Student: The target is a DUF2019 domain-containing protein from Eubacteriales.

Target sequence: MEQVQRLIEEFITACMRLQESEEAGDYKTTNLQYDKLKKIRANLRTIGKHAFEEIIPLISNENIYVRYNAAFSIIPIEPEKARNTLNEIANSRGIIAFTSKMTLQEWDNGNLKFD

Starting nanobody, numbered sequentially: EVQLVESGGGLVQAGGSLRLSCVASGIDIENNFLAWYRQPPGNERDWVATIYGDTPSYADSVKGRFTVSRDNAKNTLYLQMNSLEPEDTATYYCWDFNNKIWGQGTLVTVSS

Modelled complex:
């Protein structure tokens, strides 16, 4: 699946750019990268369940923003893996650790919405 | 096009009060999870306050001094800041958790 592999590579690239922009306080770039991730998820869903499931291995990626966004994306299909990954990230440092903590809190409260 | 626009920042003396607004467009804030964050000069962005439905939550450093609220008719999230301290100096950002979007921020400077 060359199309699926390209989308997964784009997902990783967007997460790495997201880390750079968020840590630098560049809100325009940060918002753009989150929007790209939303579109990538939508494209993977349009291809099919098998394509979307290719996000699952990214929860073990070396980059923490890749791990966070992968874990968030797979909550509806692999909730146990997602929760474990989000907990690990929540125990780290920086904005993404706090974002992960808030994701878990919103999930536990039943307020989490998925695209 | 989801957009968040913060306003109400400015220069204020220690002990003073300020009210920040975050006007949302492209979403109904009633159906979304919104939060206030702040980034002090030269430091990382920190969580300040969140509102779930009608239930607010606050960082320990602002409890009793800050109040988060919303006005669904105006599609606006508010942060009422009382008893301001120099340590509250920061750019304050509105965050939409559902859409993963930040506002541009509004600068609050608290002079001693």

All structures and binding effects here are computed, not measured.

Student: Does the E30T/F33A variant retain less affinity than the starting design?

Tutor: No, it is predicted to hold more, and becomes the best design so far. In CDR1, F33 lies against target M102 and E106, while A33 keeps only E106. T30 grazes target K113, where E30 had no steady contact. The ring may be unnecessary bulk, but either edit could be responsible.

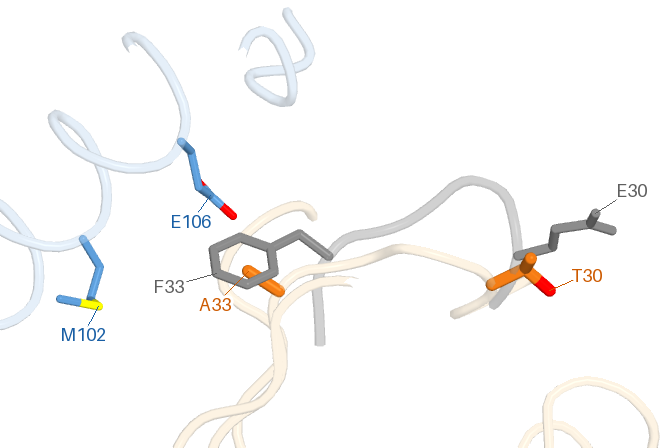
E30T/F33A near target M102 and E106, with old side chains gray, new ones orange and target residues blue. Each close-up shows one of several predicted models, with close polar atoms joined by dashes; the text follows the consensus of the predictions, so the two can differ.

Student: Is T30L/N32R likely to hurt the interaction?

Tutor: Yes, it likely hurts badly. L30 loses the light touch on target K113, and R32 replaces a hydrogen bond to that lysine with a nearby positive charge, suggesting repulsion. Binder Y52 also loses contact with target Q105.

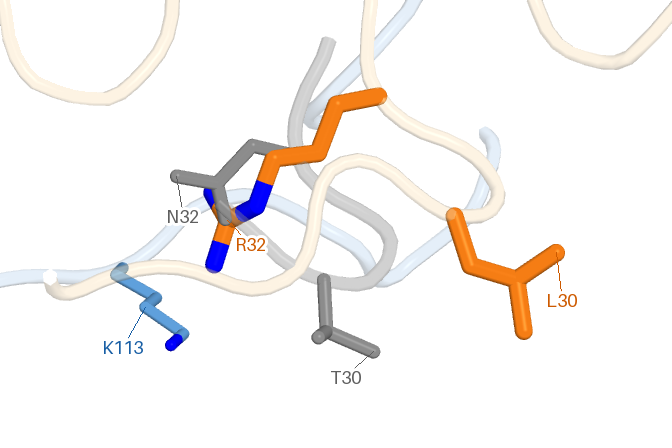
T30L/N32R beside target K113.

Student: Would you expect T50N/Y52S to destabilise the complex?

Tutor: No, the complex is likely stabilised, and this is now the best design so far. In CDR2, Y52 rests on target Q105 and E106, whereas S52 hydrogen-bonds to target E106 and N111. A small hydroxyl plausibly suits this polar patch. Position 50 remains marginal, brushing target M102 and Q105 instead of F98 and M102.

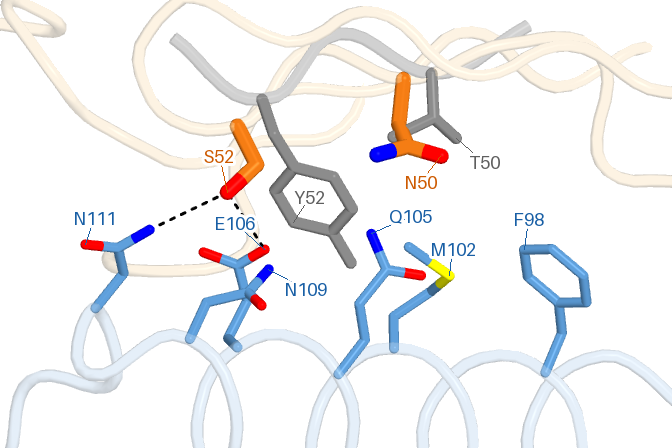
T50N/Y52S with target F98, M102, Q105, E106 and N111.

Student: Claim: N99R/K100N and the best design so far bind about equally. True or false?

Tutor: False; predicted binding is far worse. Both CDR3 positions keep their contacts, 99 through a backbone hydrogen bond to target K38 and 100 against target Y34. However, R99 brings positive charge near target K113. Repulsion may contribute, as may shortening the binder's lysine.

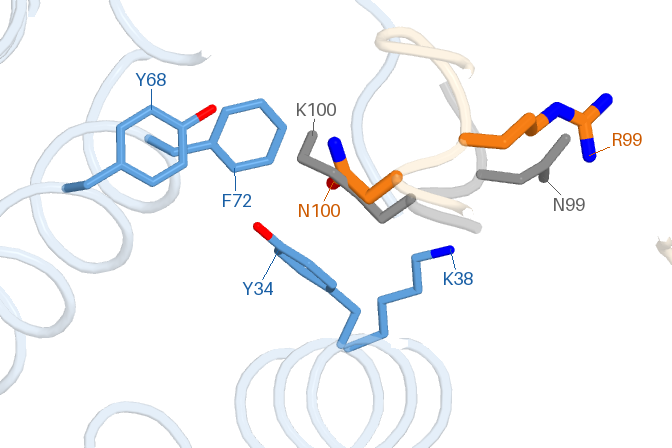
N99R/K100N with target Y34, K38, Y68 and F72.

Student: Does N50T/S57L retain less affinity than the best design so far?

Tutor: No, it is predicted to retain about the same, so it isn't kept. T50 settles against target M102, which N50 only brushes, and CDR2 position 57 has no steady contact either way. In the binder's framework, R45 gains a hydrogen bond to the target's G25 backbone, while Y37 loses target F98.

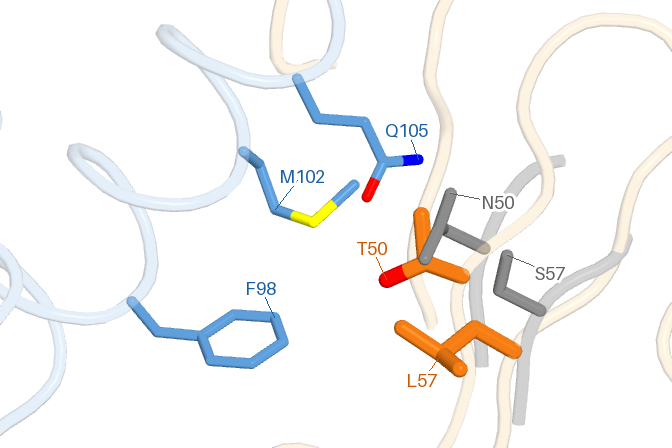
N50T/S57L with target F98, M102 and Q105.

Student: Is N50F/W95V likely to hurt the interaction?

Tutor: Yes, it likely does. F50 gains packing against target F98, M102 and E106. In CDR3, though, W95 lies against target Y34, and the smaller V95 makes no steady contact. Binder W102 also loses its hydrogen bond to target E22. These losses may outweigh the added packing.

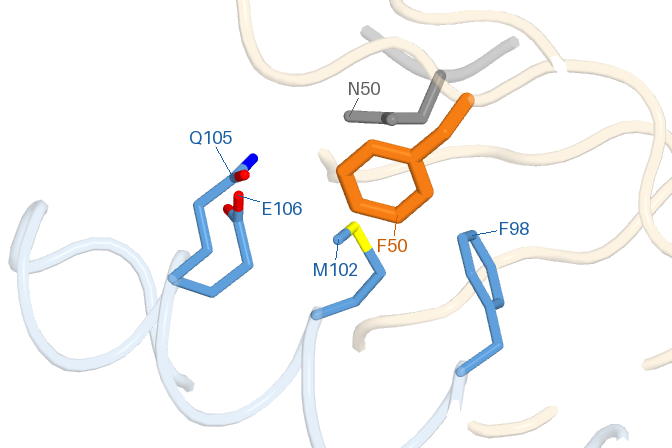
N50F with target F98, M102, Q105 and E106.

Student: Would you expect S52G/F97W to destabilise the complex?

Tutor: Yes, it is likely much less stable. Without a hydroxyl, G52 gives up the hydrogen bonds to target E106 and N111. In CDR3, W97 keeps F97's contact with target M102 and adds T99. Other contacts appear too, including a hydrogen bond from binder N50 to target E106. Losing the serine's bonds or accommodating a larger ring may cost more than these additions return.

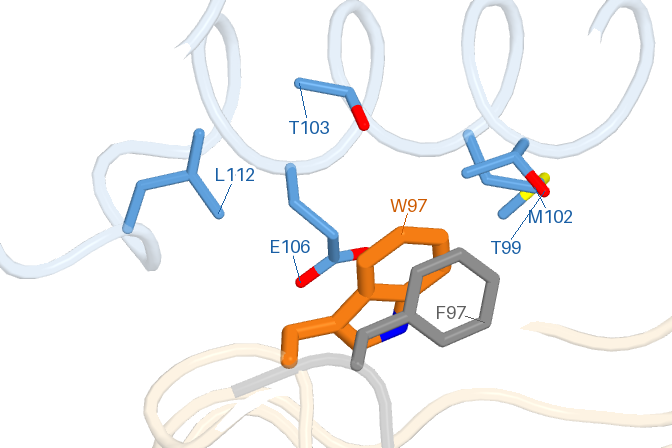
F97W with target T99, M102, T103, E106 and L112.

Student: Claim: W95I/K100G binds about as well as the best design so far. True or false?

Tutor: False; it is modelled as binding far worse. Both original side chains rest on target Y34, but I95 has no steady contact and G100 only skims target N31 and Y34. Binder Y37 and W102 also lose packing on target F98 and T30, respectively. Stripping two side chains from Y34 is a plausible cause.

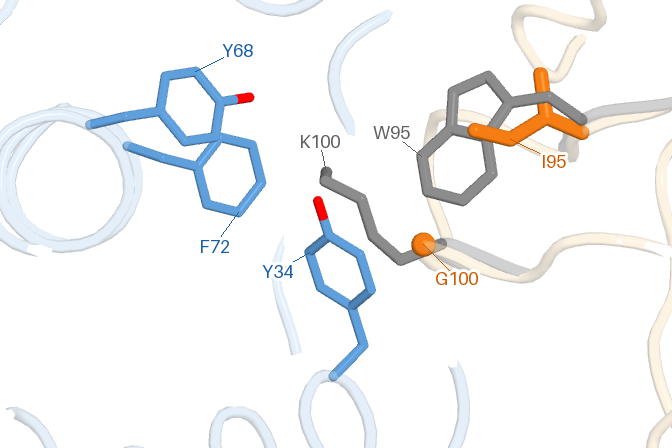
W95I/K100G with target Y34, Y68 and F72.

Student: Does W95Y/K100Q retain less affinity than the best design so far?

Tutor: Yes, predicted affinity falls. Q100 still lies against target Y34, but Y95 hardly reaches it. A smaller aromatic may not replace tryptophan's broad ring, although the loss of lysine's charge could also matter.

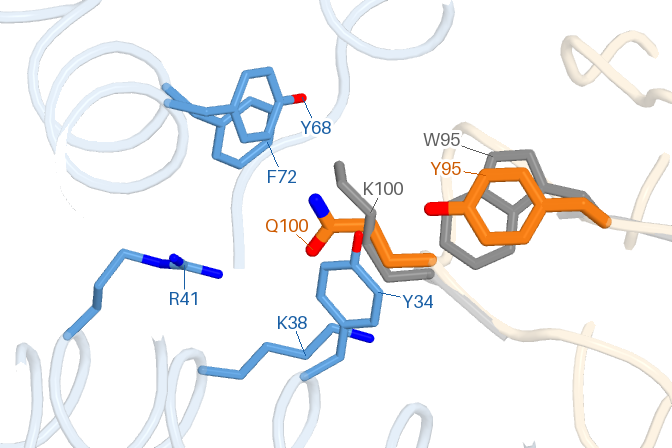
W95Y/K100Q with target Y34, K38, R41, Y68 and F72.

Student: Is N50T/N99S likely to hurt the interaction?

Tutor: Yes, it probably hurts. T50 again meets target M102, but S99 loses the backbone hydrogen bond to target K38 and only grazes Y34. Binder W95 shifts from target Y34 to T99 and M102. Since N50T also appears in a neutral variant, I suspect N99S, perhaps through reshaping CDR3.

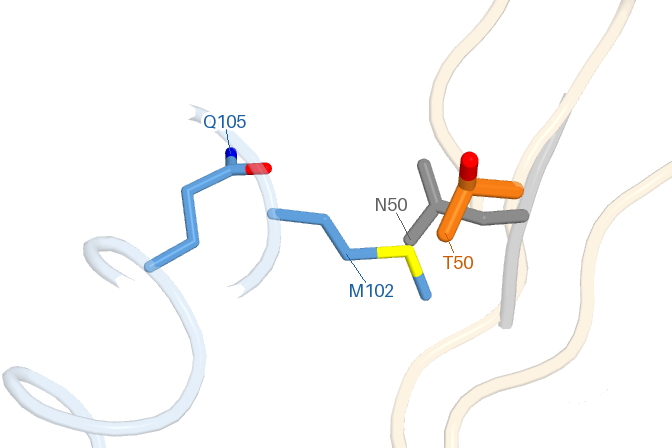
N50T with target M102 and Q105.

Student: Would you expect N31A/S57G to destabilise the complex?

Tutor: No, stability likely stays about the same, and the edits aren't kept. Binder position 31, in CDR1, touches target K113 lightly as either residue, and position 57 still has no steady contact. Neither side chain seems important. Binder Y37 loses target F98 without evident cost.

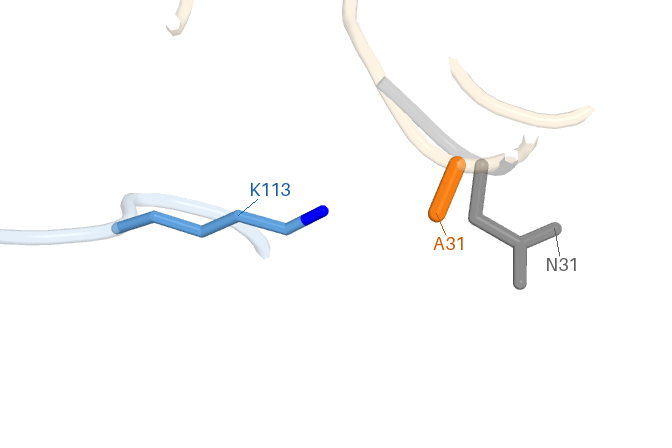
N31A beside target K113.

Student: Claim: T55K/S57N and the best design so far bind about equally. True or false?

Tutor: True, about equally in the predictions, so nothing is carried forward. Neither CDR2 position makes steady contact before or after, which probably explains the tolerance. Elsewhere, binder K100 gains target Y68 while binder Y37 loses target F98.

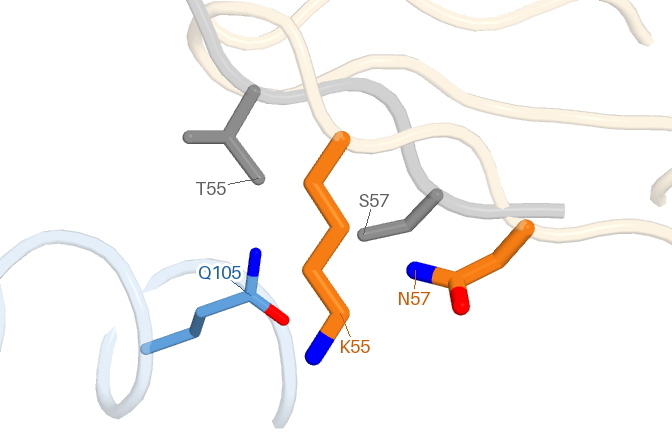
T55K/S57N near target Q105.

Student: Does N50H/K100L retain less affinity than the best design so far?

Tutor: Yes, it is computed to retain less. Yet H50 gains packing on target F98 and M102, and L100 keeps target Y34 while adding F72. Binder R45 and N98 also gain hydrogen bonds to the target's backbone. The contacts don't explain this decline.

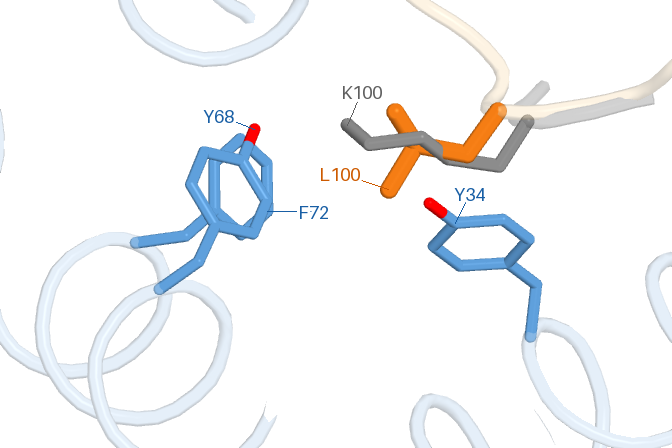
K100L with target Y34, Y68 and F72.

Student: Is S52Y/K100I likely to hurt the interaction?

Tutor: Yes, likely severely. The edits remove the serine that hydrogen-bonds to target E106 and N111, and the lysine lying against target Y34. The variant's placement is too uncertain to describe new contacts or blame either edit.

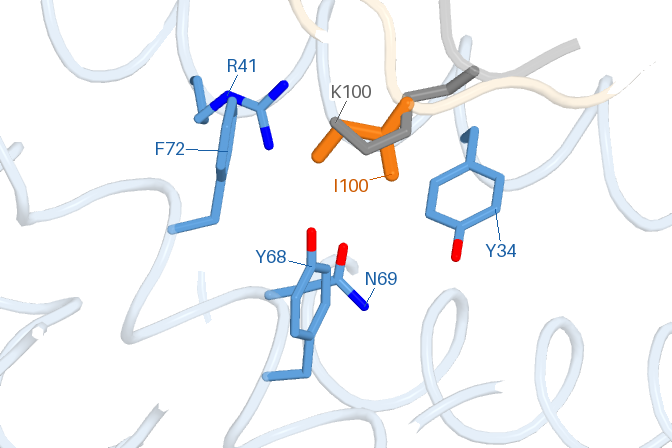
K100I with target Y34, R41, Y68, N69 and F72.

Student: Would you expect N32Q/N98E to destabilise the complex?

Tutor: No, stability is likely about unchanged, and the variant isn't kept. Q32 loses the hydrogen bond to target K113. In CDR3, E98 gives up N98's packing on that lysine and sits near the similarly charged target E106. The contacts alone don't explain why this is tolerated.

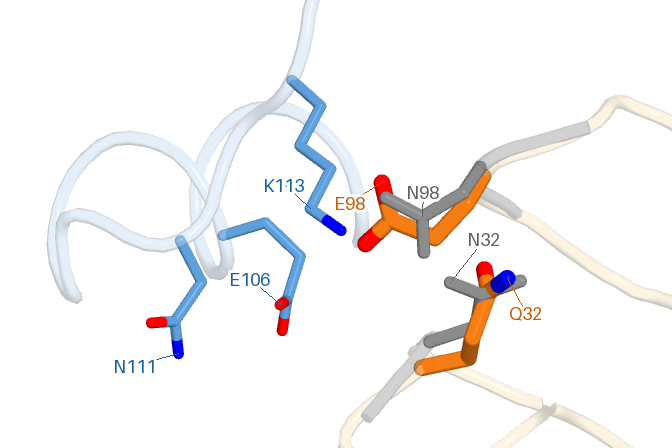
N32Q/N98E with target E106, N111 and K113.

Student: Claim: N50T/N98D and the best design so far bind about equally. True or false?

Tutor: False; the variant is predicted to bind better and is kept. T50 rests on target M102. D98 preserves the packing on target K113 and adds a salt bridge to it, despite the nearby target E106. Shorter than glutamate, aspartate may place its charge more suitably. Binder E44 also gains a salt bridge with target R93. N50T's earlier variants bring no gain, which points toward N98D without isolating it.

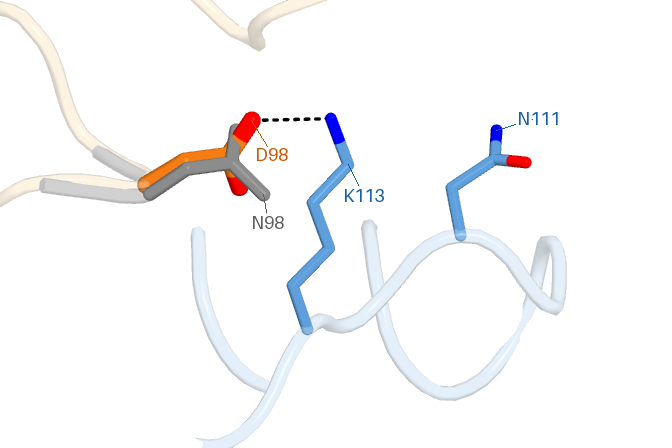
N98D with target N111 and K113.

Student: Which design is best overall?

Tutor: That variant, with far better predicted binding than the start and a confidently modelled interface. It carries E30T/F33A/Y52S/N98D, with position 50 back at its original threonine.

Final sequence: EVQLVESGGGLVQAGGSLRLSCVASGIDITNNALAWYRQPPGNERDWVATISGDTPSYADSVKGRFTVSRDNAKNTLYLQMNSLEPEDTATYYCWDFDNKIWGQGTLVTVSS

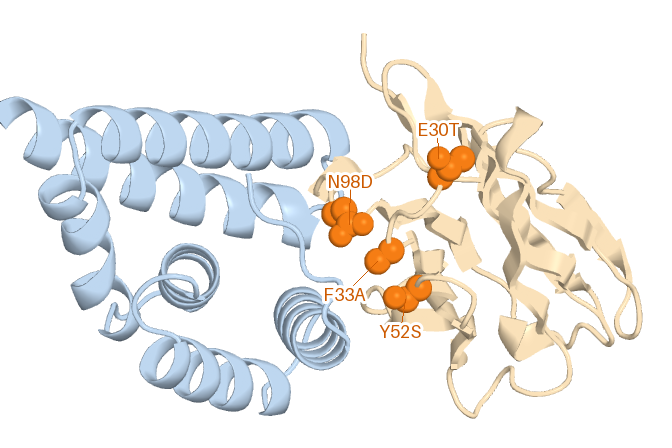
The final complex, target pale blue and binder pale orange, with side chains that differ from the start as orange spheres.

Student: What does this target want from a binder?

Tutor: Around target E106 and K113, the predictions favor compact side chains: alanine at binder position 33, a hydrogen-bonding serine at 52, and aspartate at 98 to pair with the lysine. Binder N32 also hydrogen-bonds to K113, though that bond appears dispensable.

On the target's helices, they favor keeping binder W95 and K100 against Y34, binder N99 with its backbone bond to K38, and binder T50 and F97 against M102. The framework contributes too: Y37 and W47 meet target F98, R45 meets target I95, E44 pairs with target R93, W102 hydrogen-bonds to target E22 and N31, and Q104 to target Y27. Binder positions 31, 55 and 57 appear tolerant.

The predictions disfavor arginine at 32 or 99 near target K113, smaller residues at 95, and every replacement tried for K100. Larger rings at 50 or 97 add contacts, yet those variants fare worse. Because all edits come in pairs, each single-position preference remains an inference.